# Recognition of a Copia-like N-terminal domain by a nanobody

A surface built from helices and loops asks a binder to cover nonpolar side chains while satisfying the polar groups between them. The site considered here, on a retrotransposon Copia-like N-terminal domain-containing protein from Cajanus cajan, posed that problem with a mixture of aromatic rings, charges and exposed backbone. All structures and changes in binding described here were obtained by computation on predicted interfaces, without measurement.

Target sequence: MNSSPPSPPPPPIHANPVNTVPPKNLPPNSHLSLTFSHTISEKLDTKNYLLWCQQVEPVIKGHRLHHYLVNPQIPQKFATLANRDAGRISESYLAWEQQDQLLLSWLQSSMSKDMLTRVIGCKSSFQLWDKIHSYFHSHMNAKARQLRNELRSTTLENMSISEYVL

Starting nanobody: QVQLQESGGGLVQAGGSLRLSCAASGSSFTMNVMGWYRQAPGKQRELVAHSNKSGYTNYADSVKGRFTISRDNAKNTVYLQMNSLKPEDTAVYYCNAKRYDEDLNQYEYWGQGTQVTVSS

This is the structural model for those sequences.
């Protein structure tokens, strides 16, 4: 499978922006809100990490949004210096941001309040995703990380010897 | 200034193994994504594997089951264990890293490349 940054599966084309005909206060007619109607039956807590992952990842992949979490391609926020000086944000960035924030909100709705307090401060879905998995990996792999840090110190020393030969 | 340094390339016989390493120096930030691309003579550069900060991995179909990517976030280092090597794996292997700041500006870095040659 090729999920290289140059050619991820495209996000849903033009499905992200919602054309709001009535005033913006009306419920959005975004198909993303409709497609994120899945309710995760067991919200993420400290005891169900693997089960939670098994429930949420197919939904995210089904919406073709997994790359937002693992290798985001964030558009340039300002297309030109003149646009930056005028505060004019690019359409591609706004479309990306809208989709990212809907994914972020949906992920948060799948989490217990206790887990939400542990990951405060995330502005994007990939930041939340990274914090969740880092939390559980650090608790489950503390000893292995300690040993790997010691091994890396030895590996750097061995790499210096190898580079000397070159 | 962020620099990526690859190591571990070389000549190996078909069926053999190599382990590539790439360290990102000059940054106090953990890279959000690190990975490997390769380019064989006359071909376009292609993704081999990448790993994000939380340990998610992704592989090109041609290397699944033979290559394993891993990383050490504290040292900003990514590794590629390459087993069951085939002559088709012969290429220059490039390290790639991406970082995002708090304002979501994207920064991308590339290594100089390390040659891997698999003889039949």

Both chains are numbered sequentially, without an antibody numbering scheme. At the start, the binder's CDR2 loop lay against target H66, V70, D130, H133 and H137, and its CDR3 reached target N71, P72, I74, W96, K123, S124 and F126. Each variant was made from the best design so far, the incumbent, and compared with it. All replacements were in the binder.

1. V33F/S54K/Y56N, spanning CDR1 and CDR2, left predicted affinity about the same. F33 extended its contact from target N71 to V70 and P72. K54 traded target D130, H133 and a backbone hydrogen bond to H137 for contact with S134, while N56 gave up target H66 and V70. Gains and losses may have cancelled in the shifted pose, and the starting design remained the incumbent.

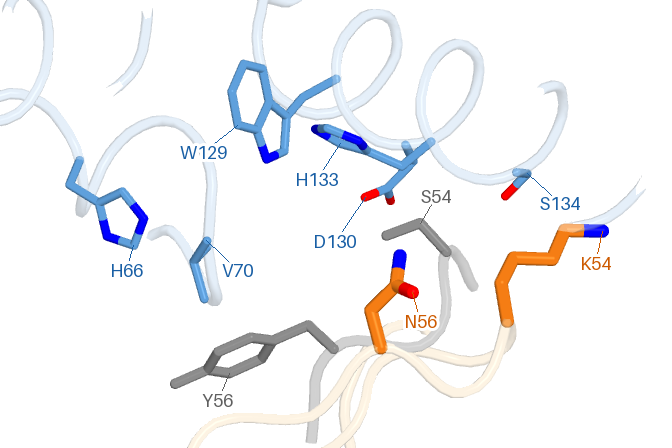
Y56N and S54K near target H66, V70, H133 and S134, with old side chains in gray, new ones in orange and target residues in blue. Dashes in these pictures mark polar contacts in a single prediction; some don't hold up in repeat predictions, and the text doesn't count them.

2. S54L/Y100G ranked lower and was set aside. In CDR3, Y100 had rested against target P72, I74 and F126 and hydrogen-bonded to the P72 backbone; glycine kept none of this. L54 retained only target H133, and binder K98 lost its bonds to target N71 and P72. Removal of the ring was a plausible cause, though it was not tested alone.

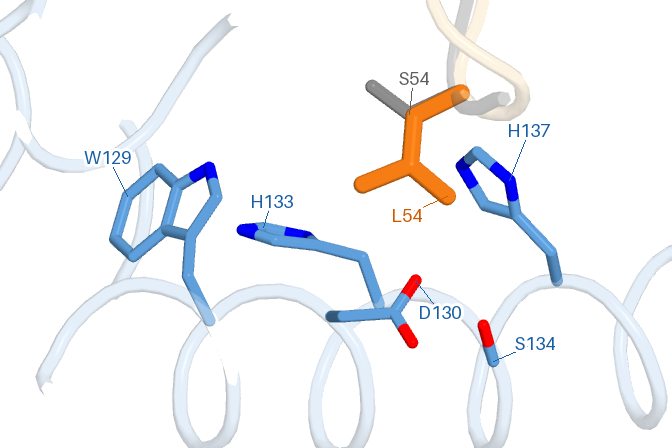
S54L near target D130, H133 and H137, with the old binder superposed on the new pose.

3. D103Y, in CDR3, made no appreciable difference in silico and was not kept. The aspartate had only grazed target K123, and the tyrosine found no stable partner. The pose moved and binder K98 lost its bond to the target P72 backbone, but position 103 itself seemed to contribute little.

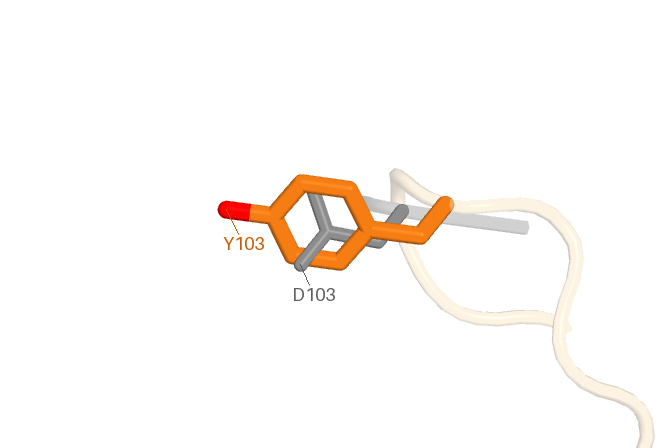
D103Y, with the old binder superposed on the new pose and no target residue close enough to draw.

4. The CDR2 pair N52F/K53Y was predicted to impair binding severely and was discarded. N52 had sat at the edge of contact with target L69, V70 and D130, and K53 had lain against D130. The variant could not be placed on the target with confidence, so crowding by two adjacent rings was only a conjecture.

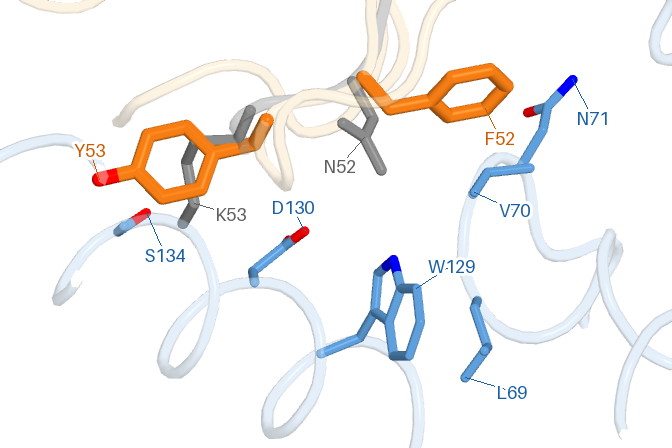
N52F and K53Y near target L69, V70 and D130, with the variant superposed on the earlier design's pose.

5. With Y56W, predicted affinity was essentially unchanged, and the incumbent stood. The larger ring kept target H66 and V70 and added W129. As the pose shifted, binder N32 and N52 gained hydrogen bonds to target D130 and the L69 backbone, while binder K98 lost its bond to target P72. The extra bulk was accommodated without net benefit.

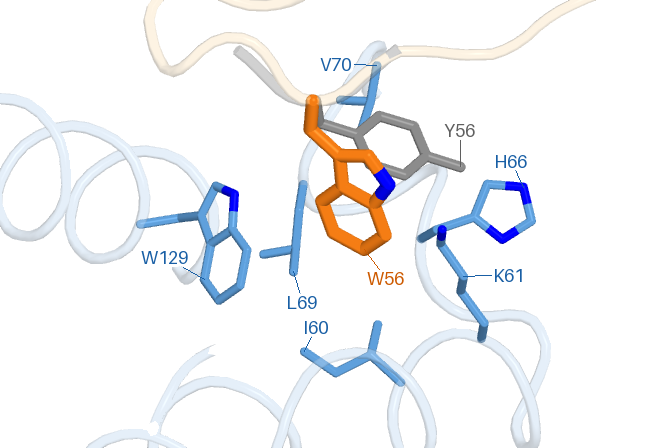
Y56W near target H66, V70 and W129, with the old binder superposed on the new pose.

6. N52Q/E102D outperformed the starting design in silico and became the incumbent. Glutamine, one methylene longer than asparagine, reached the backbone of target N71 and formed a hydrogen bond. D102 preserved the bond from its own backbone to target K123. Binder S54 gained a backbone bond to target D130, although binder Y56 left target H66. The longer reach at 52 was the likelier explanation, but neither replacement was isolated.

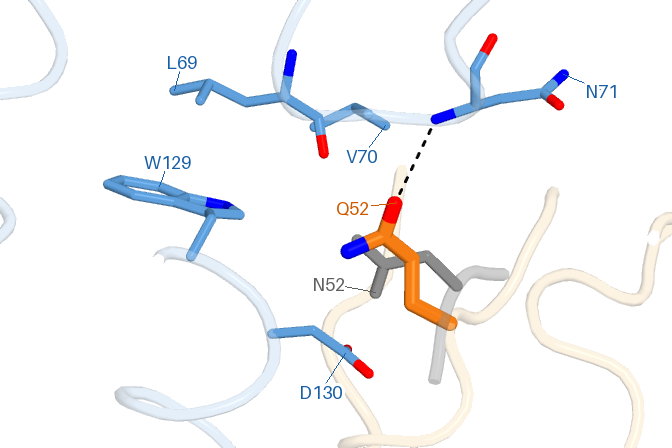
N52Q beside target L69, V70 and N71.

7. Predicted affinity decreased sharply with V33Q/H50Y/D102Q, which was rejected. Each new residue kept its predecessor's target partners: N71 for Q33, V70 and N71 for Y50, and K123 for Q102. Nearby, binder Q52 switched from the target N71 backbone to that of L69, and binder S54 and K98 lost packing against target H133 and N71, respectively. These modest changes did not readily explain so large a loss.

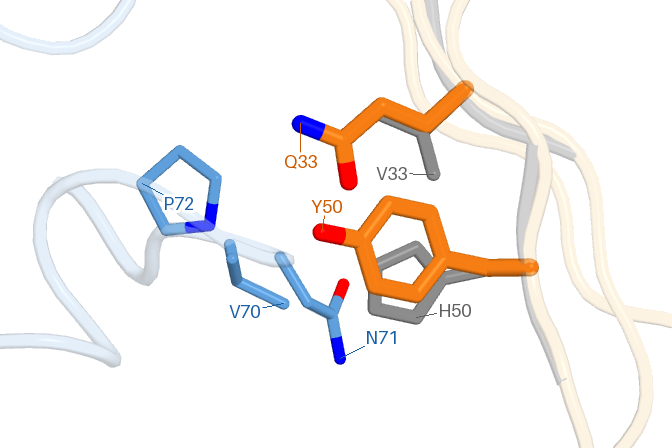
H50Y and V33Q near target V70, N71 and P72, with the old binder superposed on the new pose.

8. K53R/L104N/Q106L was expected to enhance affinity, and all three replacements were carried forward. R53 turned a marginal contact with target D130 into a salt bridge. N104 kept target W96 and exchanged packing on S124 and F126 for a hydrogen bond to Q127. L106 lay against target Q73, giving up the glutamine's bonds to Q73 and the I74 backbone. Binder E108 now bonded to target Q73 and binder D103 paired with target K123, while binder S54 lost its bonds to target D130. Better charge pairing may have contributed.

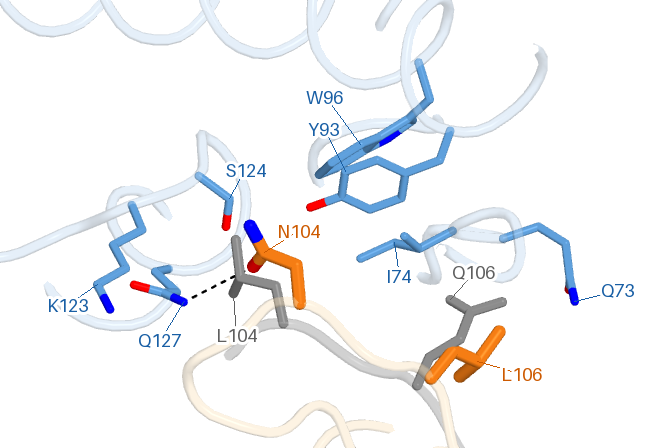
L104N and Q106L among target Q73, I74, W96 and Q127.

9. T30I/N104L/E108D underperformed in silico and was dropped. Position 30, in CDR1, had no lasting target contact before or after. L104 touched target I74, W96, S124 and Q127 but could not make the asparagine's hydrogen bond. The shorter D108 no longer reached target Q73, which binder K98 and L106 also left. Either CDR3 replacement could have been responsible.

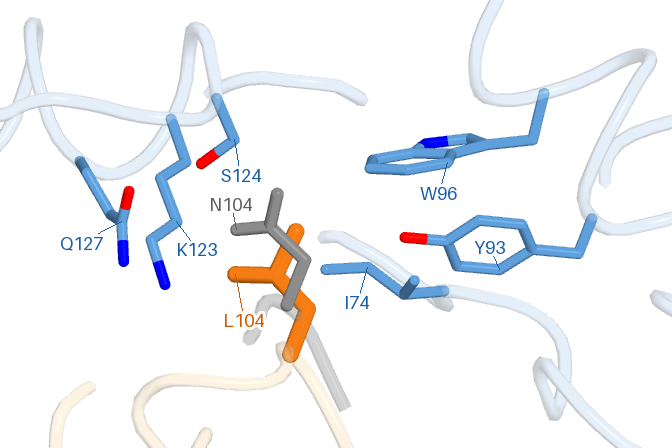
N104L near target I74, W96, S124 and Q127.

10. The single CDR2 replacement H50L ranked higher and gave a new incumbent. Leucine covered the same target residues as histidine, V70 and N71, and its nonpolar side chain probably suited the valine better. In the adjusted pose, binder Q52 gained a bond to the target V70 backbone and binder N104 one to target Y93. The salt bridge between binder D103 and target K123 was among the contacts lost, suggesting that it was dispensable.

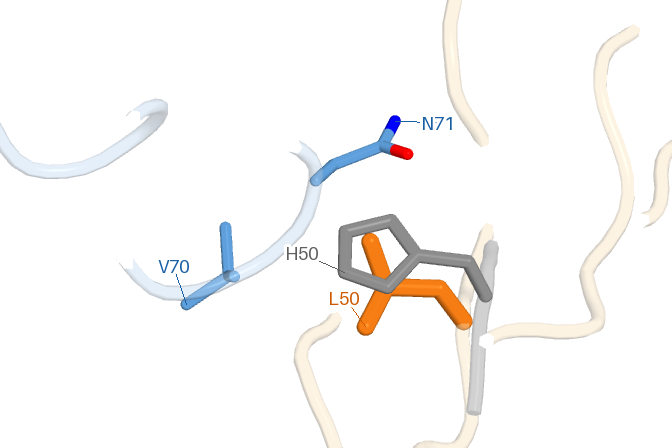
H50L against target V70 and N71.

11. Q52N/Y100H was expected to reduce affinity greatly and was not adopted. The shorter N52 lost both hydrogen bonds to the backbone of target L69 and V70. H100 retained target F126 but lost I74 and both the packing and the hydrogen bond at P72. Two attachments to the same stretch of the target were thus weakened at once, and their shares could not be separated.

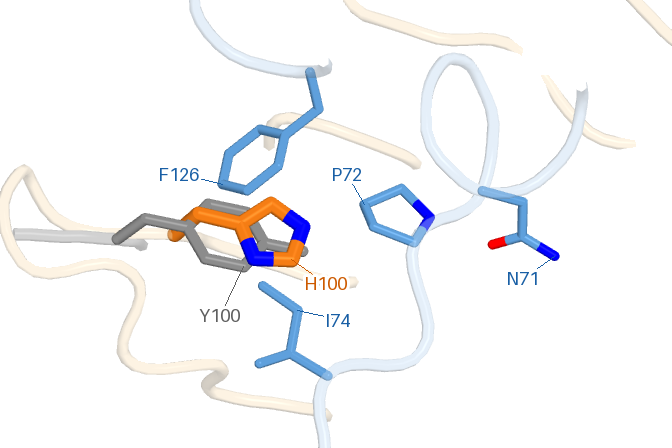
Y100H near target P72, I74 and F126.

12. D103E ranked level with the incumbent, which was retained. Aspartate had brushed target K77 and Y93, and glutamate brushed Y93 alone. As with tyrosine earlier, the result suggested a peripheral, tolerant position.

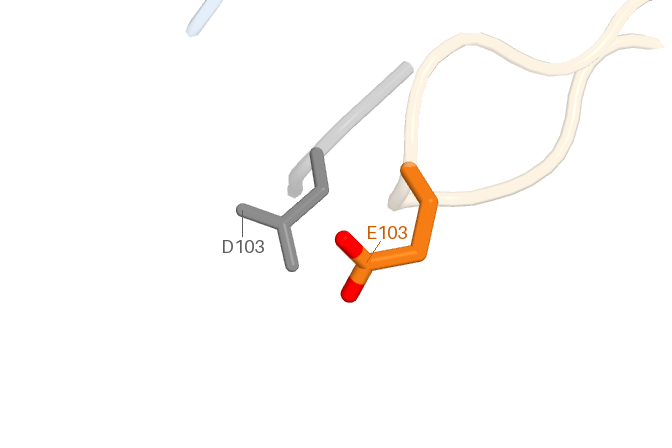
D103E, with no target residue close enough to draw.

13. For S54T/N104L, predicted affinity decreased markedly, and the pair was rejected. T54 kept target H133 and S134 and added D130, but lost the backbone bond to H137. L104 stayed on target W96, moving from I74 and Y93 toward S124 and Q127 and forfeiting the Y93 hydrogen bond. Binder L106 and E108 also released target Q73. Lost polar contacts in both loops probably outweighed the new packing.

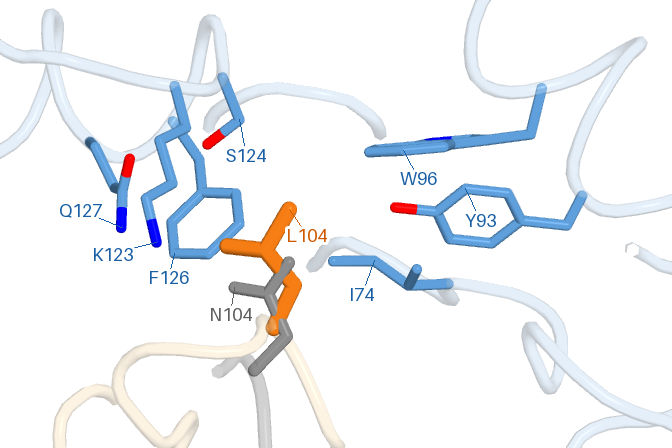
N104L among target Y93, W96, S124 and Q127.

14. N104I was predicted to impair binding, so asparagine stayed. Isoleucine still lay against target I74 and W96 but lost all contact with Y93, and binder E108 lost its bond to target Q73. This isolated replacement agreed with both variants that had restored leucine: despite its aromatic neighbours, position 104 appeared to prefer a side chain able to hydrogen-bond.

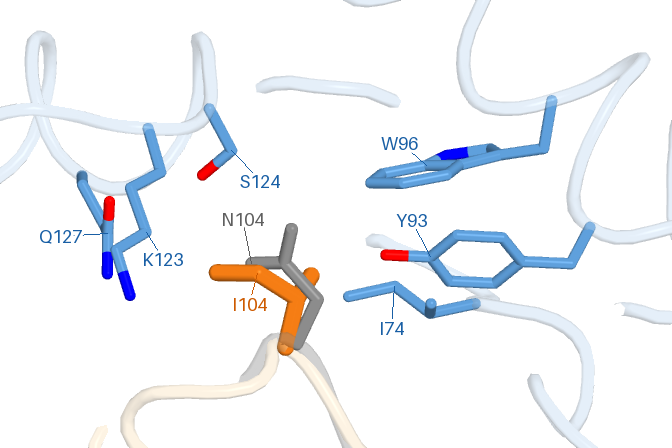
N104I near target I74, Y93 and W96.

15. Y56F/D102S ranked below the incumbent and was set aside. By this stage Y56 hydrogen-bonded to target E57 and H66 and contacted E57, V70, W129 and H133; without the hydroxyl, F56 kept only V70. Position 102 remained at the fringe of target K123 and Q127. The hydroxyl was the likelier cause. Earlier tolerance at 56 may have reflected the starting pose, in which those bonds had not formed.

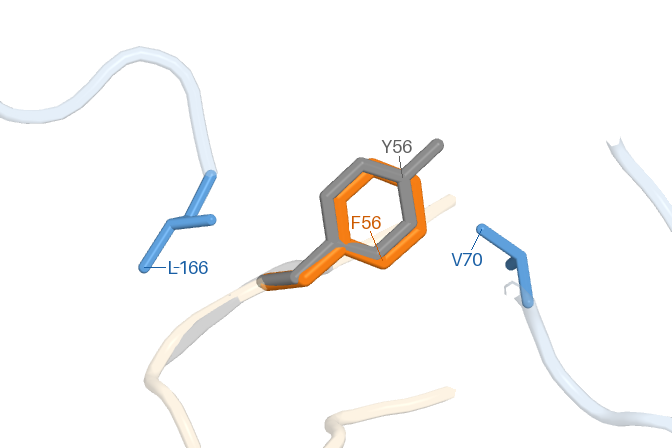
Y56F with target V70 and L166, the old binder superposed on the new pose.

16. L50Y/K98Q underperformed by a wide margin in silico and was discarded. Y50 still touched target V70 and N71, and Q98, in CDR3, still bonded to N71. The pose shifted, however, and binder N104 exchanged target Y93 for Q127. Both variants with tyrosine at 50 had fared poorly, hinting at excess bulk, but the lost charge at 98 could also have mattered.

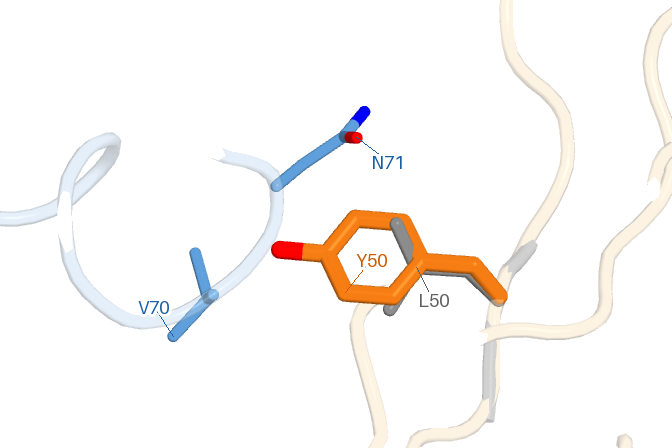
L50Y beside target V70 and N71, with the old binder superposed on the new pose.

17. L50I/Q52Y/G55R, all in CDR2, ranked far lower and was not kept. I50 held target V70 but lost N71. Y52 kept the bond to the target L69 backbone, lost that to V70, and lay against W129 and D130. R55, like glycine, scarcely met target H137. Binder Y56 and Y100 lost their bonds to target H66 and P72, respectively, suggesting that the reshaped loop disturbed the wider interface.

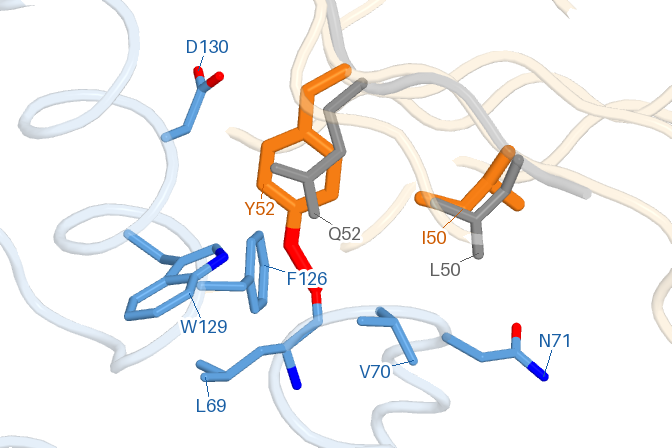
Q52Y and L50I near target L69, V70, N71, W129 and D130.

The best design was the incumbent from variant 10, carrying H50L/N52Q/K53R/E102D/L104N/Q106L. It ranked far higher than the starting nanobody, and its interface was predicted with confidence.

Final nanobody: QVQLQESGGGLVQAGGSLRLSCAASGSSFTMNVMGWYRQAPGKQRELVALSQRSGYTNYADSVKGRFTISRDNAKNTVYLQMNSLKPEDTAVYYCNAKRYDDDNNLYEYWGQGTQVTVSS

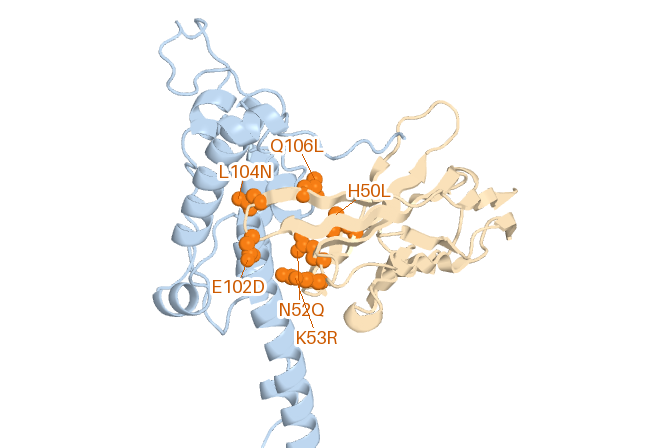
The whole final complex, with the target in pale blue, the binder in pale orange and side chains that differ from the start as orange spheres.

The predictions favored a binder that followed the target from L69 to I74 with both packing and hydrogen bonds. Leucine at binder position 50 covered target V70 and N71, and glutamine at 52 reached the L69 and V70 backbone. Tyrosine at 100 bridged target P72, I74 and F126. Binder K98 and framework Y37 bonded to target N71, while binder L106 and E108 met target Q73.

Around this core, the favored design placed arginine at 53 against target D130, a small serine at 54 beside target H133, S134 and H137, and a tyrosine hydroxyl at 56 toward target E57 and H66. Asparagine at 104 bonded to target Y93 while resting on W96, and binder N32 and V33 touched target F126. Position 103 was tolerant.

The preferences for leucine over histidine at 50 and asparagine over isoleucine at 104 were the best supported, since each was tested alone. On the evidence of combined replacements, the predictions also argued against aromatic rings at 52, tyrosine at 50, leucine at 104, shorter side chains at 52, 100 and 108, and removal of the hydroxyl at 56.